# Mutating a minibinder against a BadM/Rrf2 family regulator

The target is a BadM/Rrf2 family transcriptional regulator.

Target sequence: MKLTRYTDYALRVIIYLGSRDDGLSSIAEISALYDISRNNLMKVVQDLAHLGYVEAIRGRSGGIRLGRPARDINLGTLIRHTEKNQKLVDCTQCVIAPVCGLPGVLSEATRAFFAVLDKYTLADLLVQRRHFNDLLIFSDQ

Starting minibinder sequence: DHFFSKKEVRAMKAEMRELAREYLEDDPDADIEKIFNSMFFYFGIAEEERPEFREIFDEVLDEVLA

A model of the two together, with the target as the first chain:
């Protein structure tokens, strides 16, 4: 299974916002960091805000931040949402879908993929990245 | 003039022109109201500021479409 570009952008946004200790961020700063167009990030961030993963605070002192604690963001649930928000081809209506036996095997593989993701939260990823950054800092001394 | 200074309006218009041109190059038949809602979200505009922001947006969009 290959994740969509939309899911890649959503994960980058969520990880970035989760790594911020001190408050609000902007789409412009995330766009510059990852070299992703502002228009593409606008769509992703709006959808994440609608789903409650991002909170948008309006006004002059506003910005965006995580909409729920990192420990409450399950990766399997998040990626199901971001893959569901893309317009996927309906295999039941596809002319080439008469390939017998294959849908069952692919369904099993998909379930295994999400079963692994269901074990992790954003908080789990952020802890691992902190440890990695700490090791790099010691190495550069 | 109620919510945004002249300097803020100039900066906002400049960035909005870039975003709108890019949006329309990618999708020339884009729904104008969708573009407005995206800009409203991007600039973090408060609901009370919406009417003034709409005027600014309409001016920029007219320039881009001209």
């Amino acid at each position: 299974m290959k994740l969509t570009r939309y899911t890649d952008y959503a994960l980058r946004v969520i990880i970035y916002l989760g790594s911020r200790d001190d408050g609000l961020s902007s789409i412009a700063e995330i766009s510059a960091l990852y070299d992703i167009s502002r228009n593409n990030l606008m769509k992703v961030v709006q959808d994440l805000a609608h789903l409650g993963y991002v909170e948008a605070i309006r006004g002059r002192s506003g910005g965006i931040r995580l909409g729920r604690p990192a420990r409450d963001i399950n990766l399997g649930t998040l990626i199901r949402h971001t893959e569901k928000n893309q317009k996927l081809v309906d295999c039941t209506q596809c002319v080439i879908a008469p390939v017998c036996g294959l849908p069952g095997v692919l369904s099993e593989a998909t379930r295994a993929f999400f079963a692994v993701l269901d074990k992790y939260t954003l908080a789990d990823l952020l802890v691992q990245r902190r440890h990695f950054n700490d090791l790099l800092i010691f190495s550069d001394q | 003039d109620h919510f945004f200074s002249k300097k803020e309006v100039r900066a906002m218009k400049a960035e909005m022109r870039e975003l709108a041109r890019e949006y329309l190059e990618d999708d020339p038949d884009a729904d104008i109201e969708k573009i407005f809602n995206s800009m409203f979200f991007y600039f973090g505009i408060a609901e009370e500021e919406r009417p003034e922001f709409r005027e600014i947006f309409d001016e920029v969009l007219d320039e881009v479409l001209a």

Every structure and outcome here is a computed prediction, with no laboratory measurement behind it.

1. What does F41D do to affinity for the target? In the starting design, our first incumbent, F41 sits in the binder's second helix and rests against target residues I27, V45, Q46 and A56. The mutation sharply lowers predicted affinity, and the variant has no reliable bound arrangement. The likely problem is that a small, charged aspartate cannot replace an aromatic ring on a mostly hydrophobic patch. The starting design stays.

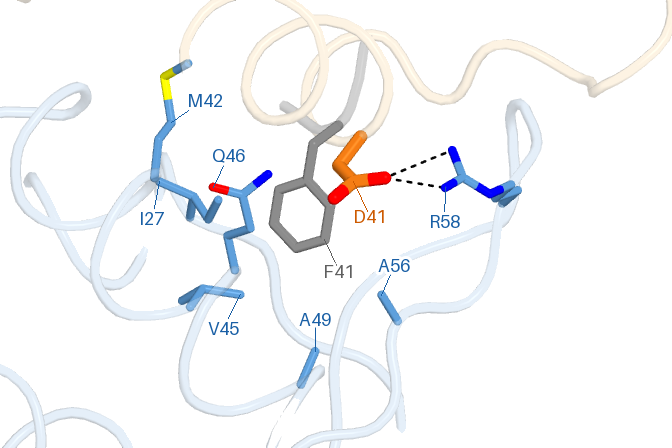
F41D beside target I27, V45, Q46 and A56, with the old side chain in gray, the new one in orange and target residues in blue. Only one of the repeated predictions is pictured each time, with dashes for its possible hydrogen bonds; some don't hold up in repeat predictions, and the text doesn't count them.

2. Does the A46R variant retain less affinity than the incumbent? Binder A46 lies in the loop after the second helix, just grazing target R58 and G59. Yes, it is predicted to retain less, so alanine stays. The new arginine cannot be placed with confidence, but a positive charge so near target R58 could be repelled.

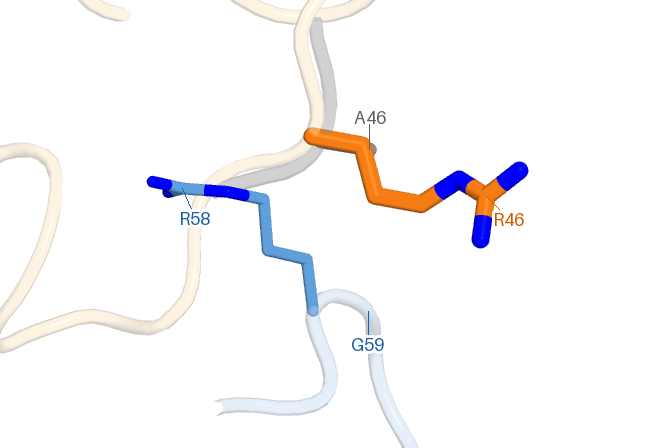
A46R near target R58 and G59, with the variant overlaid on the earlier design's pose.

3. Is the Y42Q variant worth pursuing for binding? Y42, in the binder's second helix, lies against target I27, R38 and M42. No, it is predicted to bind far worse and is dropped. How it would sit on the target is uncertain. Glutamine probably lacks the broad, flat surface that lets tyrosine cover hydrophobic side chains and the stem of an arginine.

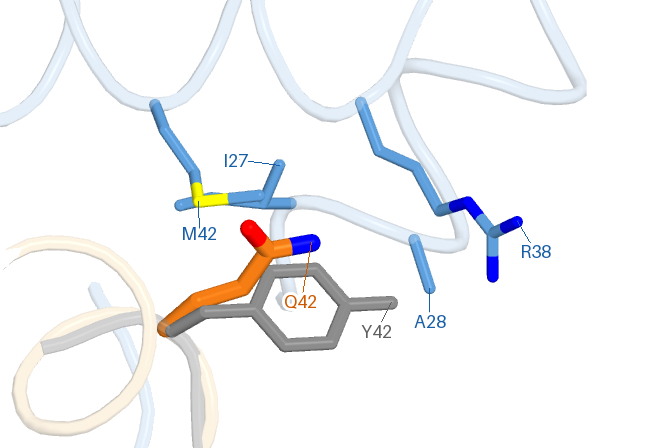
Y42Q near target I27, A28, R38 and M42, with the variant overlaid on the earlier design's pose.

4. Does F40D hurt binding? The ring of F40, in the binder's second helix, leans on target R58. No, it helps predicted binding greatly, and this variant becomes the incumbent. D40 forms a salt bridge with R58, along with a backbone hydrogen bond. An aromatic ring can be a reasonable neighbor for arginine, but here an opposite charge appears to be a much better match.

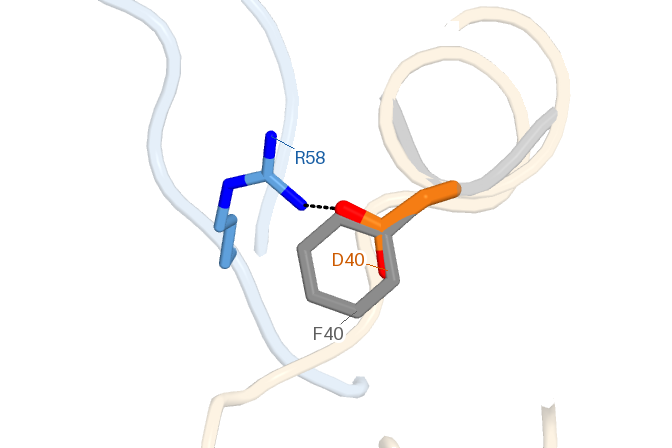
F40D beside target R58.

5. What does A46Y do to affinity? The binder's loop alanine has only glancing contact with target R58 and G59. The mutation lowers predicted affinity and is not kept. Tyrosine makes fuller contact with both target residues, so the contacts alone do not explain the loss. Perhaps the loop accommodates a bulky side chain poorly.

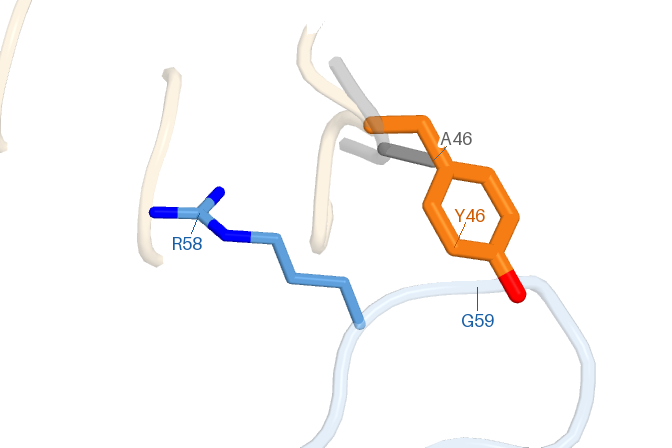
A46Y beside target R58 and G59.

6. Does the L19F variant retain less affinity than the incumbent? L19, in the binder's first helix, nestles against target R38 and M42 and has a backbone hydrogen bond with target N39. Yes, it retains far less in the prediction, so leucine stays. No dependable binding pose emerges. Since both side chains are hydrophobic, the trouble probably lies in the size or shape of the ring.

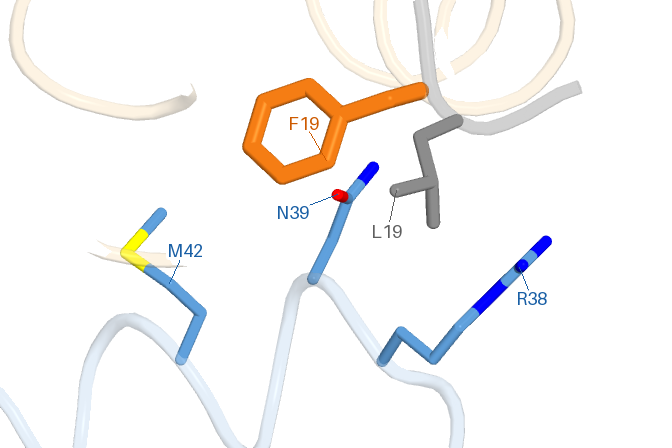
L19F beside target R38, N39 and M42.

7. Is the I45V variant worth pursuing? Binder I45 sits in the loop after the second helix and shares a backbone hydrogen bond with target R58. Yes, it is predicted to bind better and becomes the incumbent. Valine keeps that bond. Elsewhere, binder E47 gains a salt bridge with target R58 and binder E49 with target R60, while binder D40 loses its backbone bond to R58. The smaller side chain may let the loop and third helix settle into a better position beside these arginines.

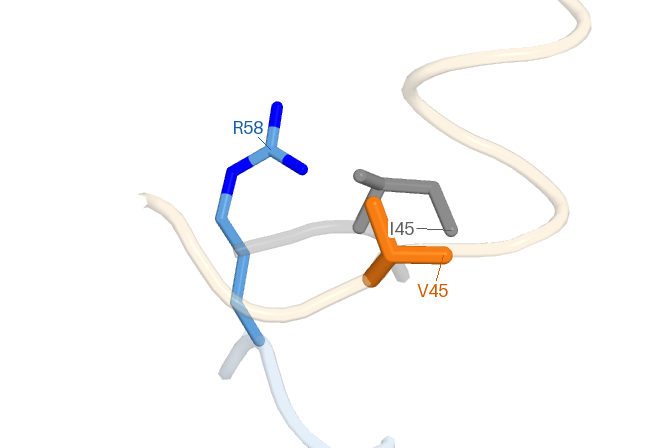
I45V beside target R58.

8. Does F41W hurt binding? In the incumbent, binder F41 fits against target I27, V45, Q46, A49 and A56. Yes, predicted binding suffers badly, and phenylalanine stays. Tryptophan reaches target M42 but gives up A49 and A56. At target R58, binder D40 regains its backbone bond while binder E47 loses its salt bridge. The larger ring seems to sit differently on the patch, disturbing the nearby interface.

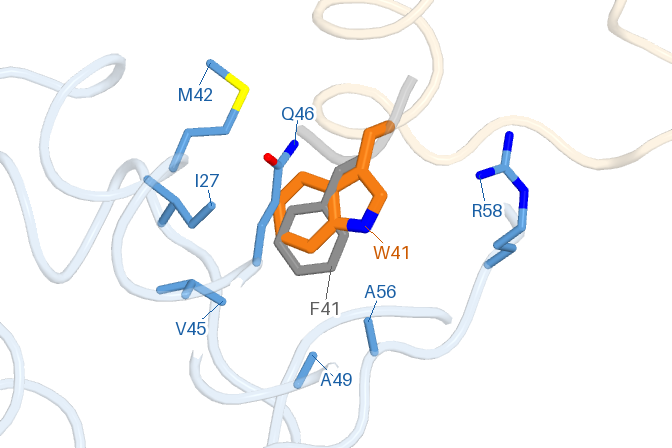
F41W among target I27, M42, V45, Q46, A49 and A56.

9. What does E49D do to affinity? E49, in the binder's third helix, forms a salt bridge with target R60. Predicted affinity is essentially unchanged, and the incumbent stands. The shorter aspartate keeps the charge but makes no lasting contact with the target, which suggests that this bridge contributes little.

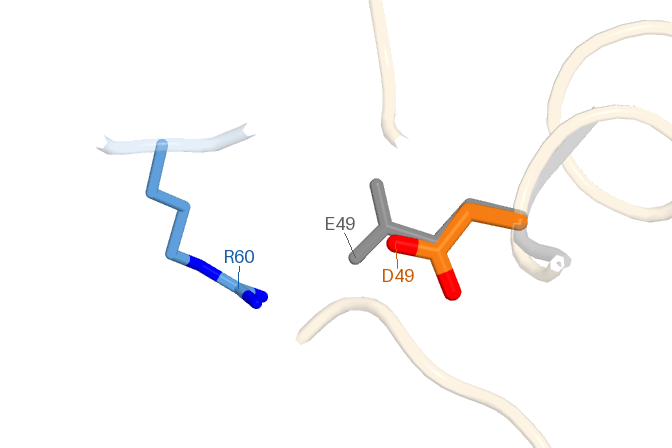
E49D with target R60.

10. Does the E8Y variant retain less affinity than the incumbent? E8, in the binder's first helix, also pairs its charge with target R60. No, it is predicted to retain about the same, and it is not adopted. Tyrosine finds no steady partner on the target, and binder E49 loses its bridge to R60 too. Salt bridges to this arginine look dispensable, perhaps because water satisfies the charges nearly as well.

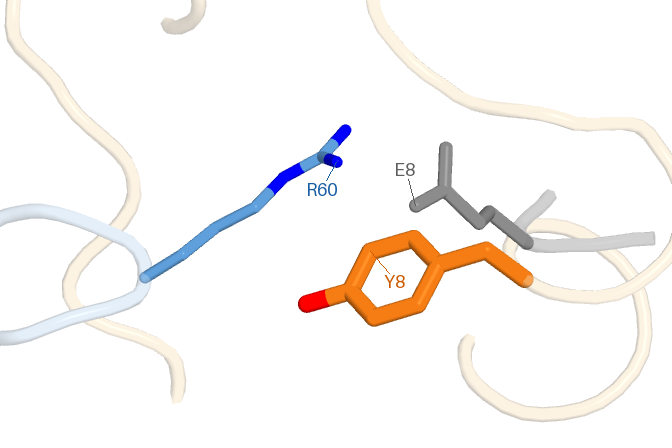
E8Y with target R60.

11. Is the E47W variant worth pursuing? E47, in the binder's third helix, makes a salt bridge with target R58. No, its computed binding is far worse, so glutamate stays. Tryptophan only brushes R58. Binder V45 loses its backbone bond to that arginine, and binder E49 its bridge to target R60. Binder A46 now rests on R58, and the like charge of binder R50 is no longer close to it, but these changes apparently cannot make up for removing the acid.

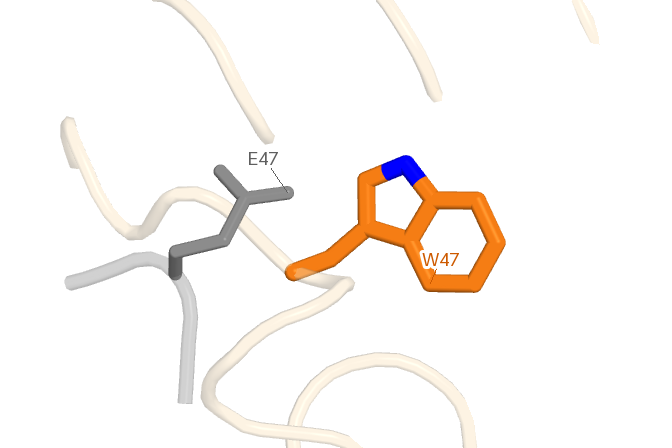
E47W, with the old binder overlaid on the new pose and no target residue near enough to draw.

12. Does S38L hurt binding? S38, in the binder's second helix, scarcely reaches target M42 and Q46. No, it helps in the prediction, and the mutation joins F40D and I45V in the incumbent. Leucine settles against target M42 and K43. It probably adds hydrophobic contact with the methionine and the lysine's carbon chain that a small, polar serine cannot supply.

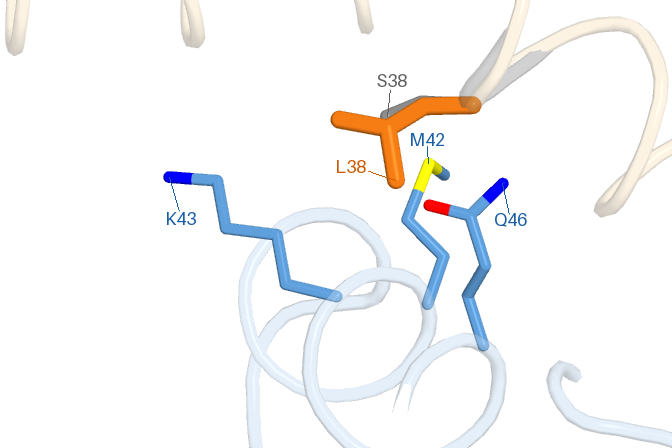
S38L beside target M42, K43 and Q46.

13. What does A46Y do to affinity now that I45V and S38L are in place? Binder A46 still only skims target R58 and G59. It lowers predicted affinity steeply, and alanine stays. As in step 5, tyrosine lies against both residues, but this time binder E47 loses its salt bridge to R58. The earlier incumbent has no such bridge to lose, which may explain the heavier cost here.

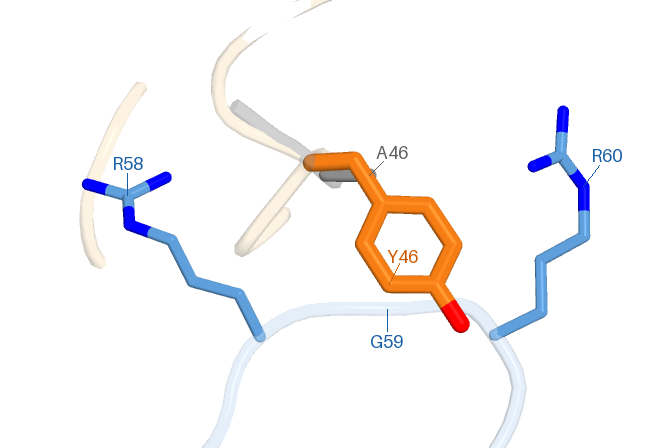
A46Y beside target R58, G59 and R60.

14. Does the F41S variant retain less affinity than the incumbent? Binder F41 covers the patch formed by target I27, V45, Q46, A49 and A56. Yes, it is expected to retain far less and is set aside. Serine keeps only a faint contact with Q46. Because serine is uncharged, this step suggests that losing the ring is costly even without the charge introduced in step 1.

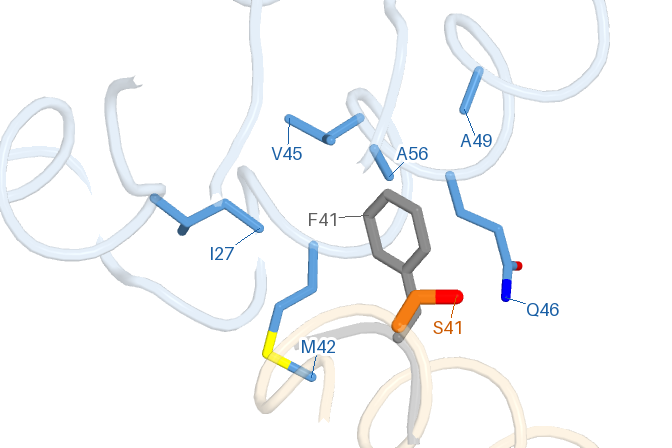
F41S among target I27, V45, Q46, A49 and A56.

15. Is the G44E variant worth pursuing? G44, in the binder's loop, is hydrogen bonded to target G59, backbone to backbone. No, it is predicted to bind far worse, and glycine stays. The bond to G59 survives and binder D40 regains its backbone bond to target R58, but binder E47 loses its salt bridge there. Glycine may allow a close approach or a backbone shape that glutamate cannot match, even with positive target residues nearby.

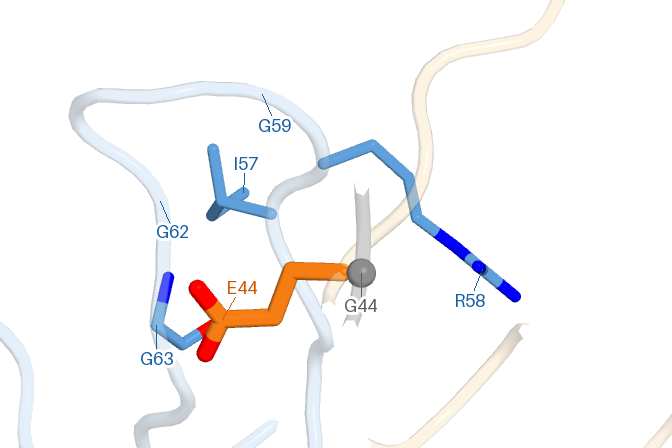
G44E near target I57, R58, G59, G62 and G63.

16. Does E47F hurt binding? In the incumbent, binder E47 lies along target R58 as well as pairing with its charge. Yes, it hurts modeled binding severely and is dropped. Phenylalanine hardly meets R58. Binder N37 also loses a backbone hydrogen bond to target Q46, and binder E49 its bridge to target R60. As in step 11, an aromatic ring seems a poor substitute for the negative charge.

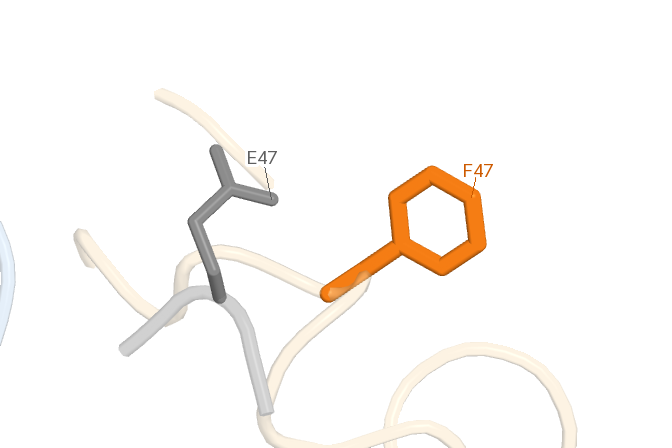
E47F, with the old binder overlaid on the new pose and no target residue near enough to draw.

17. What does L19M do to affinity? Binder L19 touches target R38 and M42 and has its backbone bond with target N39. The mutation lowers predicted affinity by a wide margin, so leucine stays. Methionine preserves those contacts, while binder E15 comes to rest on target R38 and binder E22 loses a hydrogen bond to target N39. These modest shifts do not readily explain so large a drop. Together with step 6, the result suggests that leucine's particular shape matters.

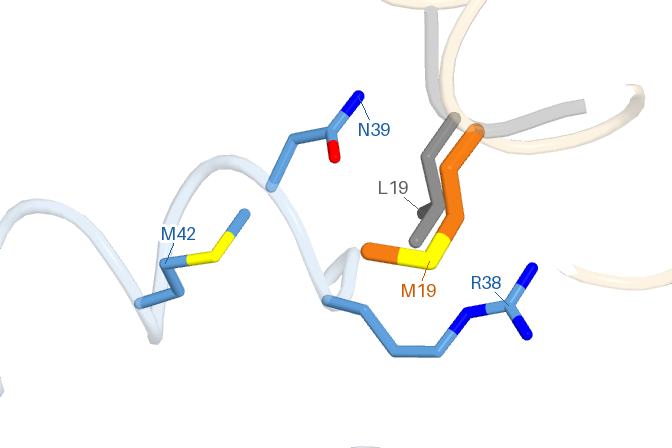
L19M beside target R38, N39 and M42.

18. Does the F41N variant retain less affinity than the incumbent? The binder's F41 ring spans target I27, V45, Q46, A49 and A56. Yes, it is predicted to retain less, and the incumbent holds. Asparagine only grazes target Q46 and R58, and binder N37 loses its backbone bond to Q46. Again, a small polar residue probably leaves the hydrophobic patch poorly covered, though the contacts do not show why this costs less than serine.

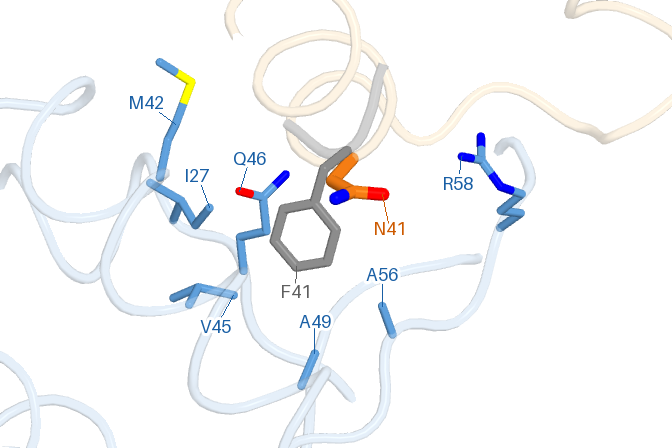
F41N among target I27, V45, Q46, A49, A56 and R58.

19. Is the M39Y variant worth pursuing? M39, in the binder's second helix, makes only slight contact with target N39. Yes, it is predicted to bind better and becomes the incumbent. Tyrosine hydrogen bonds to target N39 and rests against target M42. Binder E22 loses its own bond to N39, and binder Y42 its contact with target R38. A ring with a polar tip seems to suit this mixed surface well enough to outweigh those losses.

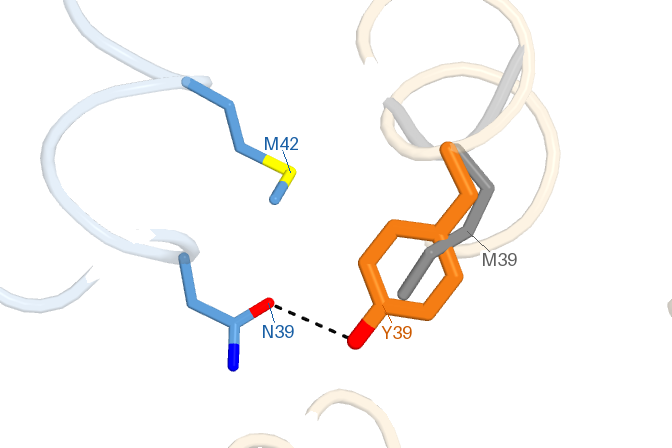
M39Y beside target N39 and M42.

The best design of the series carries S38L, M39Y, F40D and I45V. It is predicted to bind far better than the starting design, and its interface is modeled with confidence.

Final sequence: DHFFSKKEVRAMKAEMRELAREYLEDDPDADIEKIFNLYDFYFGVAEEERPEFREIFDEVLDEVLA

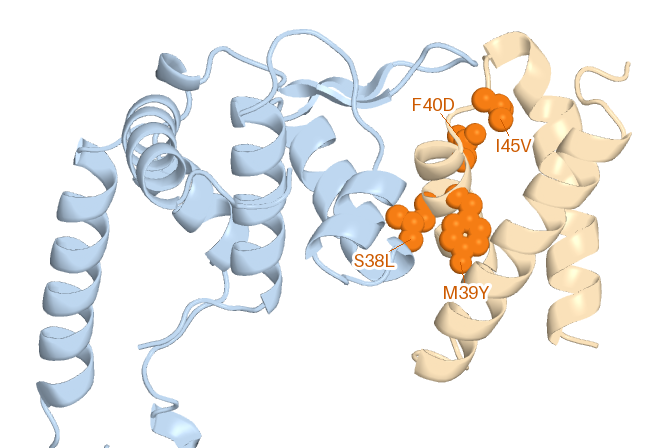
The final complex, with the target in pale blue, the binder in pale orange and side chains that differ from the start as orange spheres.

So what does this target want from a binder? On its helical surface, the predictions favor hydrophobic side chains of a particular fit. Phenylalanine at binder position 41 covers target I27, V45, Q46, A49 and the nearby strand residue A56, and outperforms aspartate, serine, asparagine and tryptophan. Around target M42, they favor leucines at binder positions 19 and 38 and tyrosines at 39 and 42, with binder Y39 also hydrogen bonding to target N39.

At the target's loop, the predictions favor negative charge around R58, supplied by binder D40 and E47. Between those acids they favor a binder loop of small residues: G44 and V45, which make backbone bonds with target G59 and R58 respectively, followed by A46. The salt bridges from binder E8 and E49 to target R60 appear to matter much less.

The changes to avoid, by these predictions, are small polar residues or a larger ring at binder position 41, glutamine at 42, larger side chains at 44 or 46, and aromatics at 47. Even a conservative swap deserves caution at position 19, where methionine, like phenylalanine, is predicted to bind far worse than leucine.